User: The target is an acyl carrier protein from Actinomycetes: MTDATTGTDTVTQTITDFIRQRCLDGDPKGELKPDTPLLAWGVLNSLNTVLLLNHIHDELGVTVPPSRINARDLKNVRAIASAVRAVAAETGS

The starting nanobody is: EVQLVESGGGVVQPGGSLRLSCAASGSISNIFLMAWYRQAPGKQRELVALIFDDGVTLSADSVKGRFTISRVNAKDTVYLQMNSLRPEDTALYYCYMDEVSPDTDDDYWGQGTLVTVSS

Structure prediction before any mutation:
Amino acid sequence: MTDATTGTDTVTQTITDFIRQRCLDGDPKGELKPDTPLLAWGVLNSLNTVLLLNHIHDELGVTVPPSRINARDLKNVRAIASAVRAVAAETGS
Amino acid sequence: EVQLVESGGGVVQPGGSLRLSCAASGSISNIFLMAWYRQAPGKQRELVALIFDDGVTLSADSVKGRFTISRVNAKDTVYLQMNSLRPEDTALYYCYMDEVSPDTDDDYWGQGTLVTVSS
Repeated sequence: MTDATTGTDTVTQTITDFIRQRCLDGDPKGELKPDTPLLAWGVLNSLNTVLLLNHIHDELGVTVPPSRINARDLKNVRAIASAVRAVAAETGS
Repeated sequence: EVQLVESGGGVVQPGGSLRLSCAASGSISNIFLMAWYRQAPGKQRELVALIFDDGVTLSADSVKGRFTISRVNAKDTVYLQMNSLRPEDTALYYCYMDEVSPDTDDDYWGQGTLVTVSS
């Protein structure tokens, strides 16, 4: 109960951690936010996108279909988290 | 307003080949990817292949080894080379391009070009 004040939603946290470490070298300037424009900054590319989706599968058990690989769904952490939640809802729970 | 114009569809016998082309009528400033989708009668639209701005491609398993997506970097143009066509490839094929900009994240769809594979 008391840890609820530190609770960031697990989906968002998983995505944020991957991008911070693998795409931004730890984000030493603290610039990564949920609405940071990942595509406009060039943070996500073909390789990082595939690696991100594999990371989501490994950590959250969610398999994001290739049809979600588009600018709208990948533009920032908030959009990616929304897409992952939508896919998770389709797989039941 | 930018419009995508497909061409190259038609009627072809099983085992035949077609090459689809798609060009934007205007300038799209920052494309993340281009793709081809298809929709057969009574089925949902499905991804056929996509190509990233760096040239990396992904294809659906159903067309792997038979269809090749490509693009011309100097133009907003994408192609789909379809070889060894089968009756189940019959569908309306749609071109897709998306745009990344600070203000908007627009996507663009063509009107579709019909491919019919029949003997």

All structures and outcomes here are computed, not measured.

What happens if the binder goes from F to T at position 52 and V to R at position 100?

Model: This is predicted to weaken binding greatly. In the starting design, F52 in CDR2 rests against target S46 and I69, and V100 in CDR3 against target L39 and A40. The candidate has no reliable bound structure, plausibly because two nonpolar contacts turn polar at once. The starting design stays the template, the best design so far.

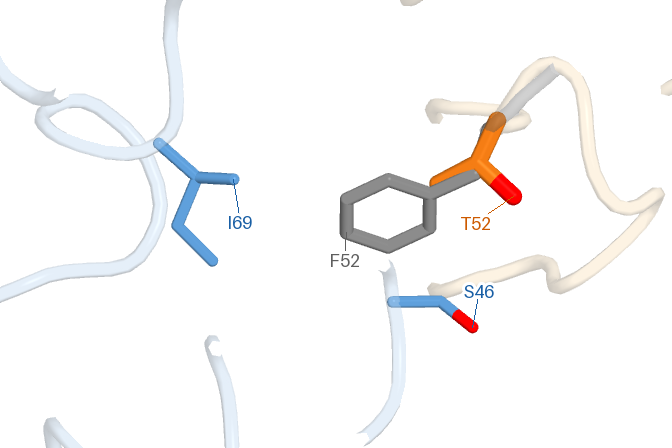
F to T at position 52, overlaid on the earlier pose, with the old side chain gray, the new one orange, and target S46 and I69 blue. These views use one predicted model apiece and draw its polar contacts as dashes; the discussion ignores those that don't recur across predictions.

User: What about F to L at position 52 and Y to G at position 96?

Model: It is a much poorer predicted binder, with no dependable placement. Leucine stays hydrophobic but lacks the ring that meets target S46 and I69. Binder Y96 in CDR3 only grazes target N70, so any harm from glycine may come through loop support.

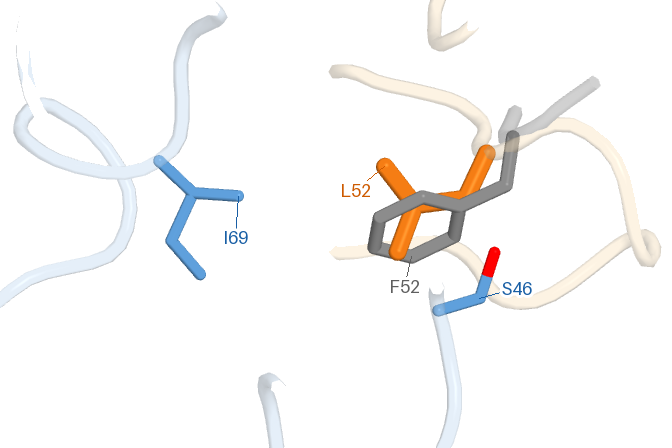
F to L at position 52, beside target S46 and I69.

User: And L to G at position 33, D to E at 54, and D to Y at 107?

Model: These are predicted to diminish binding sharply. In the template, L33 in CDR1 leans on target I69, D54 in CDR2 hydrogen-bonds to target S46, and D107 in CDR3 forms a salt bridge with target R72. The mutations remove a side chain, lengthen another and erase a charge, and no credible complex emerges.

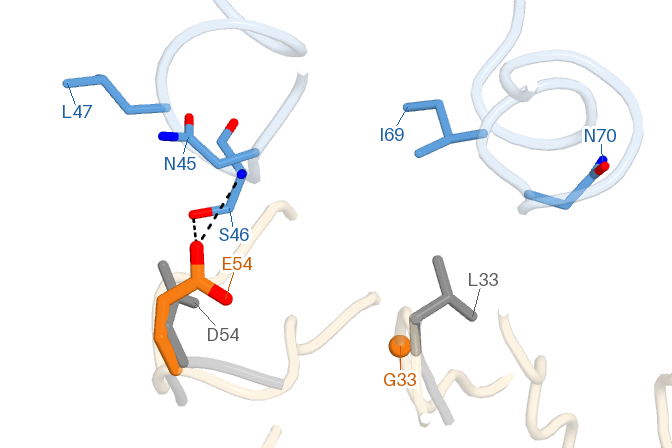
D to E at position 54 and L to G at 33, near target S46 and I69.

User: Suppose it is L to Y at position 33, D to E at 54, and D to L at 107?

Model: That is computed to be highly unfavorable, and its contacts cannot be read reliably. Tyrosine may crowd target I69, and leucine cannot pair with the charge of target R72. Binder E54 recurs, but its own effect is not isolated.

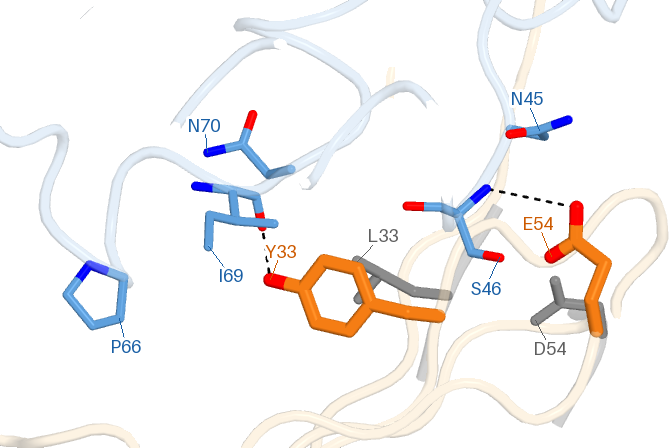
L to Y at position 33 and D to E at 54, near target S46, P66 and I69.

User: How about L to I at position 58 and D to G at 105?

Model: The pair is predicted to strengthen binding, and this candidate becomes the template. In CDR2, L58 only brushes target I69, whereas I58 settles against target P66, suggesting that its branching suits the nonpolar proline ring. In CDR3, G105 gives up a salt bridge with target K75, so that bridge appears dispensable. Neither mutation can take sole credit.

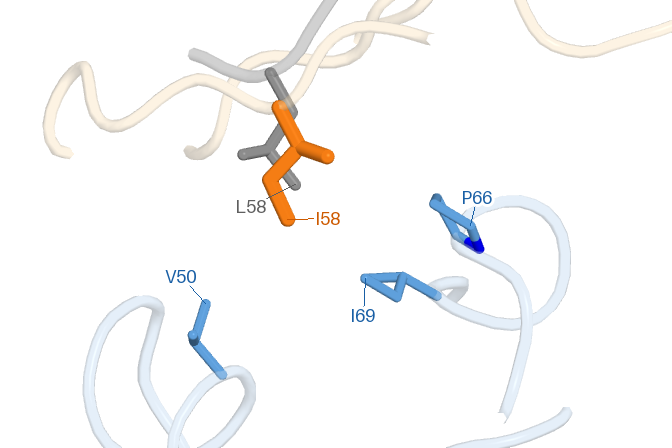
L to I at position 58, with target V50, P66 and I69.

User: What of D to S at position 98, T to D at 104, and D to E at 106?

Model: These CDR3 mutations are predicted to be neutral, so the template stands. Like D98, binder S98 hydrogen-bonds to the backbone of target A71, but its packing shifts from there to target N70. Binder D104 gains a salt bridge with target K75 without net benefit, and position 106 still has no lasting contact.

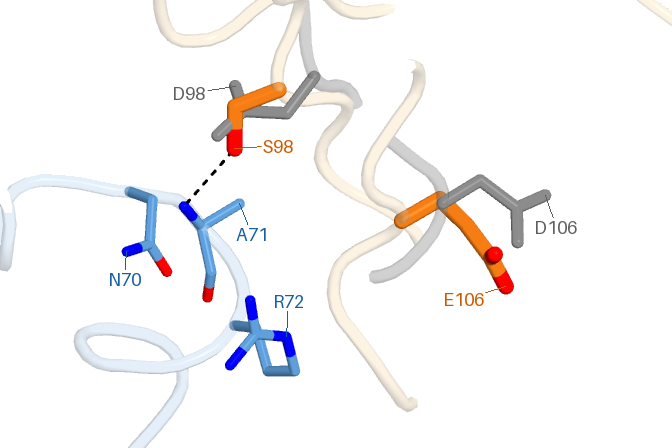
D to S at position 98 and D to E at 106, with target N70, A71 and R72.

User: And V to I at position 56 with D to S at 98?

Model: Predicted binding is about the same, and neither is kept. In CDR2, I56 lies against target S46 just as valine does. Binder S98 preserves the backbone bond to target A71, which apparently needs no charge.

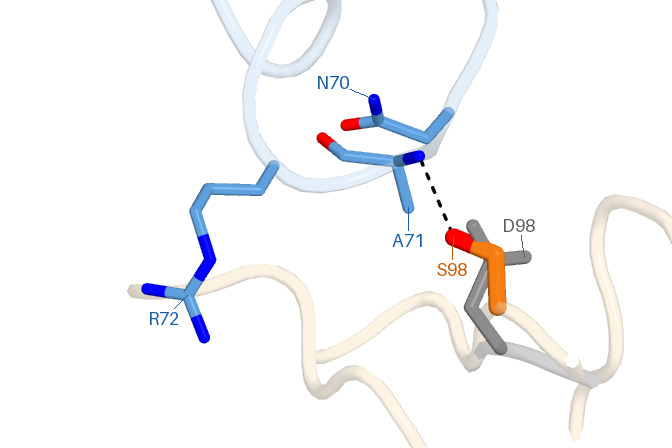
D to S at position 98, beside target N70, A71 and R72.

User: What follows from L to F at position 33 and F to H at 52?

Model: They are predicted to be strongly deleterious, leaving no trustworthy pose. Both original side chains press on target I69. A bulkier residue at one position and a more polar ring at the other may spoil that shared hydrophobic fit.

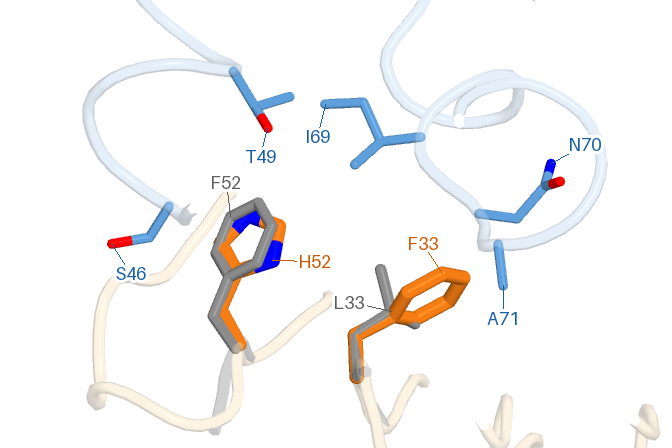
F to H at position 52 and L to F at 33, overlaid on the earlier pose near target S46 and I69.

User: How does F to L at position 32 fare, with I to V at 58 and D to S at 98?

Model: This is a far poorer predicted binder, and its placement is uncertain. The template's F32 in CDR1 nestles among target L39, N70, A71 and L74, and its I58 meets target P66. Since binder S98 appears in neutral candidates, shrinking those two hydrophobic residues is the likelier cause.

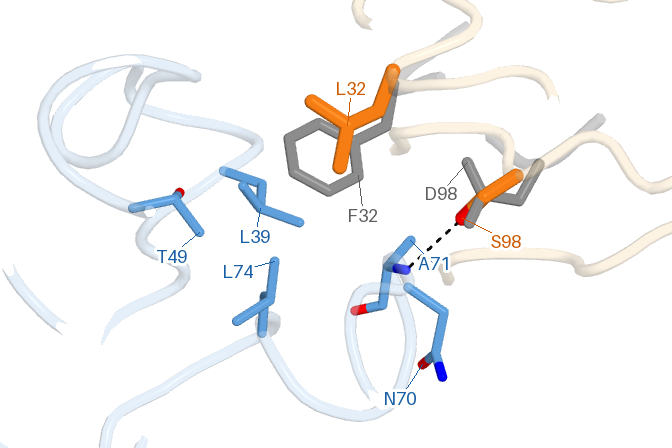
F to L at position 32 and D to S at 98, with target L39, N70, A71 and L74.

User: What about just D to S at position 98 and T to D at 104?

Model: The effect is computed to be neutral, and the template is unchanged. Binder S98 retains the hydrogen bond to target A71, though not the packing. Binder D104 again reaches target K75, where T104 has no stable contact; the cost of shedding water may offset that salt bridge.

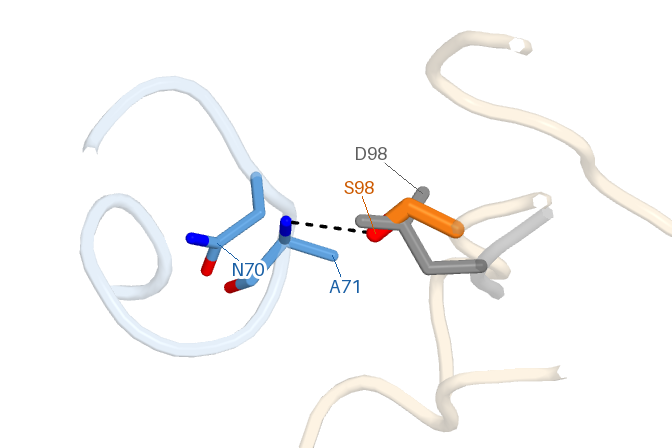
D to S at position 98, next to target N70 and A71.

User: And F to T at position 52 with D to Q at 98?

Model: That is predicted to weaken binding severely, with no convincing complex. Threonine probably cannot cover target S46 and I69 as the ring does, and glutamine may be too long for the backbone bond to target A71.

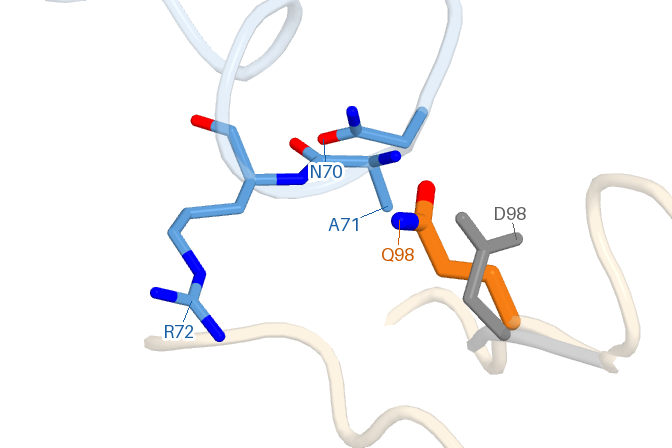
D to Q at position 98, overlaid on the earlier pose beside target N70, A71 and R72.

User: Consider F to W at position 32, F to T at 52, and I to V at 58.

Model: The combination is computed to be very unfavorable. Tryptophan may overfill the site between target L39 and L74, while the smaller residues offer less surface to target I69 and P66. Without a reliable pose, this remains inference.

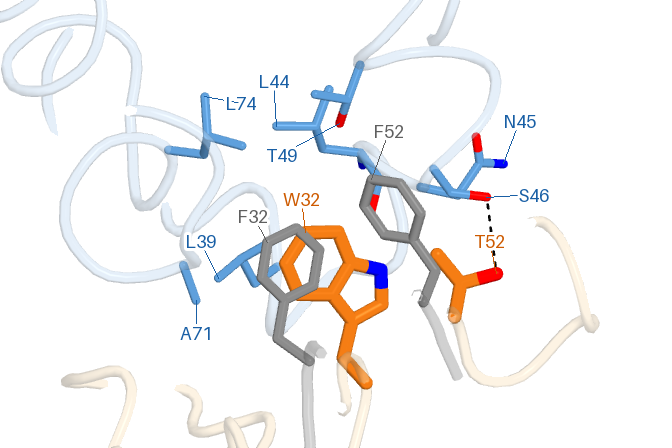
F to W at position 32 and F to T at 52, near target L39, S46, A71 and L74.

User: What do D to L at position 54 and V to L at 56 do?

Model: They are predicted to diminish binding. Binder L54 cannot make aspartate's hydrogen bond to target S46 and hardly reaches it. Binder L56 also leaves that serine and merely skims target V50. Losing the polar partner for the serine is a plausible cause.

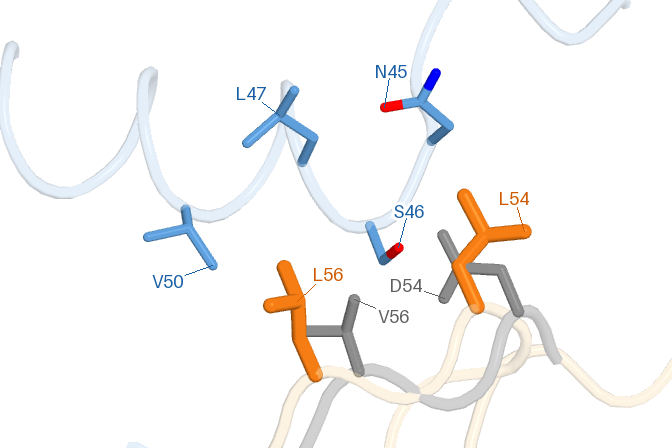
V to L at position 56 and D to L at 54, with target S46 and V50.

User: How about F to Y at position 32, F to Y at 52, and V to L at 56?

Model: These are predicted to be highly deleterious, with no well-defined bound arrangement. Both rings survive, but their new hydroxyls may be hard to accommodate near target L39, L74 and I69. The part played by binder L56, replacing a contact with target S46, cannot be separated.

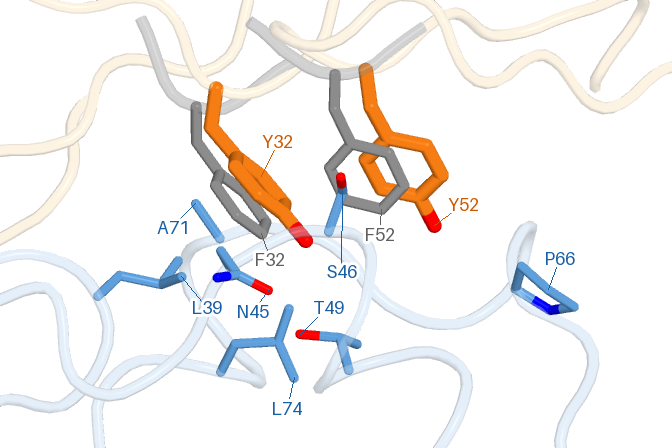
F to Y at positions 32 and 52, near target L39, S46 and L74.

User: And V to L at position 56, D to S at 98, and P to G at 102?

Model: This set is predicted to boost binding, and all three enter the template. With binder D54 present, L56 keeps valine's contact with target S46. Binder S98 rests on target N70 and retains the bond to target A71. In CDR3, P102 lightly touches target P37 and A40, and G102 only the latter. These contacts do not clearly explain the gain, though glycine may let the loop relax.

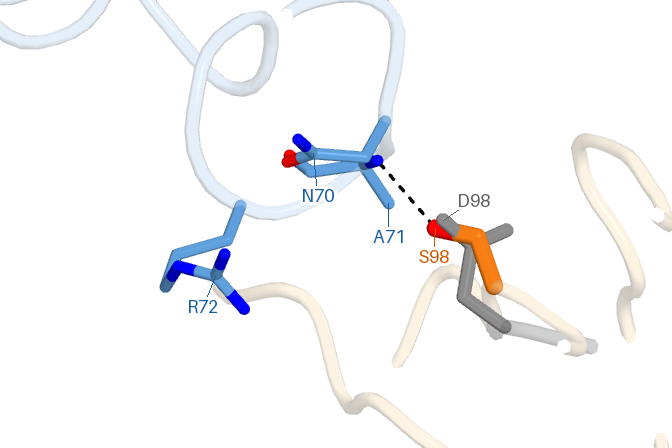
D to S at position 98, alongside target N70, A71 and R72.

User: What happens with D to K at position 103 and D to E at 107?

Model: The candidate is a poorer predicted binder. The template's D103 in CDR3 sits against target P37, a contact lysine loses. Binder E107 keeps its charge but loses the salt bridge, only grazing target N70 and R72, which suggests that length matters here too.

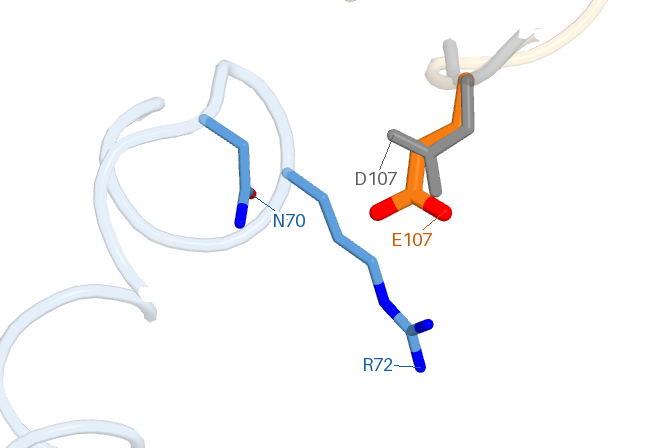
D to E at position 107, with target N70 and R72.

User: What about F to L at position 32 and L to Y at 50?

Model: They are predicted to weaken binding greatly, leaving the pose unresolved. Leucine may underfill the ring's site among target L39, N70, A71 and L74. Binder L50 in CDR2 fits against target P66 and I69, where tyrosine could be too large.

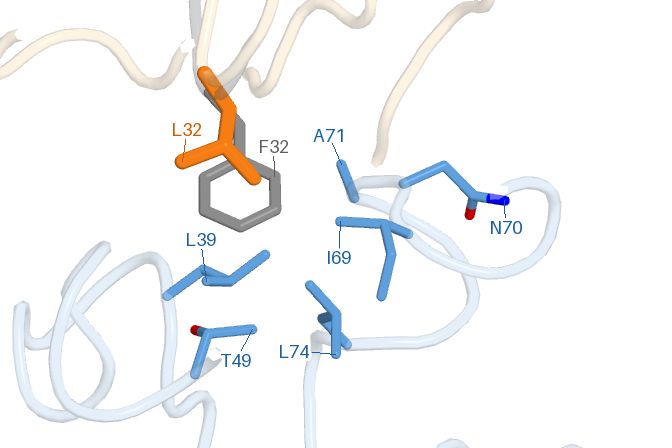
F to L at position 32, among target L39, N70, A71 and L74.

User: And E to A at position 99 with D to E at 106?

Model: This CDR3 pair is predicted to be beneficial and joins the template. Binder position 99 scarcely meets target A71 before or after, while E106 gains a faint contact with target R72. Binder T104, itself unchanged, now hydrogen-bonds to target K75, so the benefit may come indirectly through loop shape.

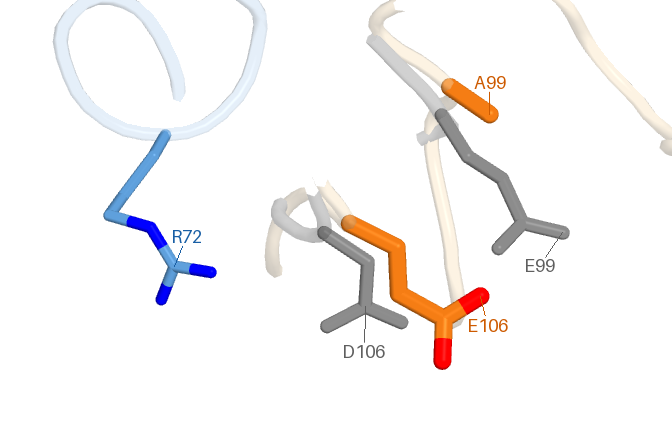
E to A at position 99 and D to E at 106, near target R72.

User: Which design is best overall?

Model: It is that latest template: EVQLVESGGGVVQPGGSLRLSCAASGSISNIFLMAWYRQAPGKQRELVALIFDDGLTISADSVKGRFTISRVNAKDTVYLQMNSLRPEDTALYYCYMSAVSGDTGEDYWGQGTLVTVSS

It carries L56, I58, S98, A99, G102, G105 and E106. It is a far better predicted binder than the start, with moderate confidence in the modelled interface.

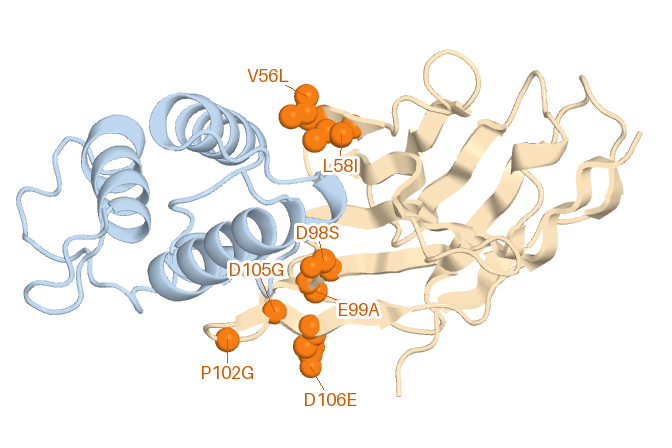
The final complex, with the target pale blue, the binder pale orange, and side chains that differ from the start as orange spheres.

User: What does this target want from a binder?

Model: The predictions favor a closely fitted hydrophobic center: binder F32 against target L39, N70, A71 and L74, and binder L33, L50 and F52 around target I69. Flanking it, the binder's framework L47 and CDR2 I58 cover target P66, and its V100 meets target L39 and A40.

Around that center they favor short polar side chains. Binder D54 hydrogen-bonds to target S46, with an aliphatic residue at 56 alongside. Binder S98 bonds to the backbone of target A71, binder T104 reaches target K75, and binder D103 rests on target P37. Binder D107 and the backbone of G105 both engage target R72.

They disfavor resizing or adding polarity at binder positions 32, 33, 50 and 52, or replacing D54 or D107, although these mutations always come in combination. A salt bridge to target K75 shows no clear advantage. The predicted gains come from leaving the center intact while adjusting the edge of CDR2 and the CDR3 loop.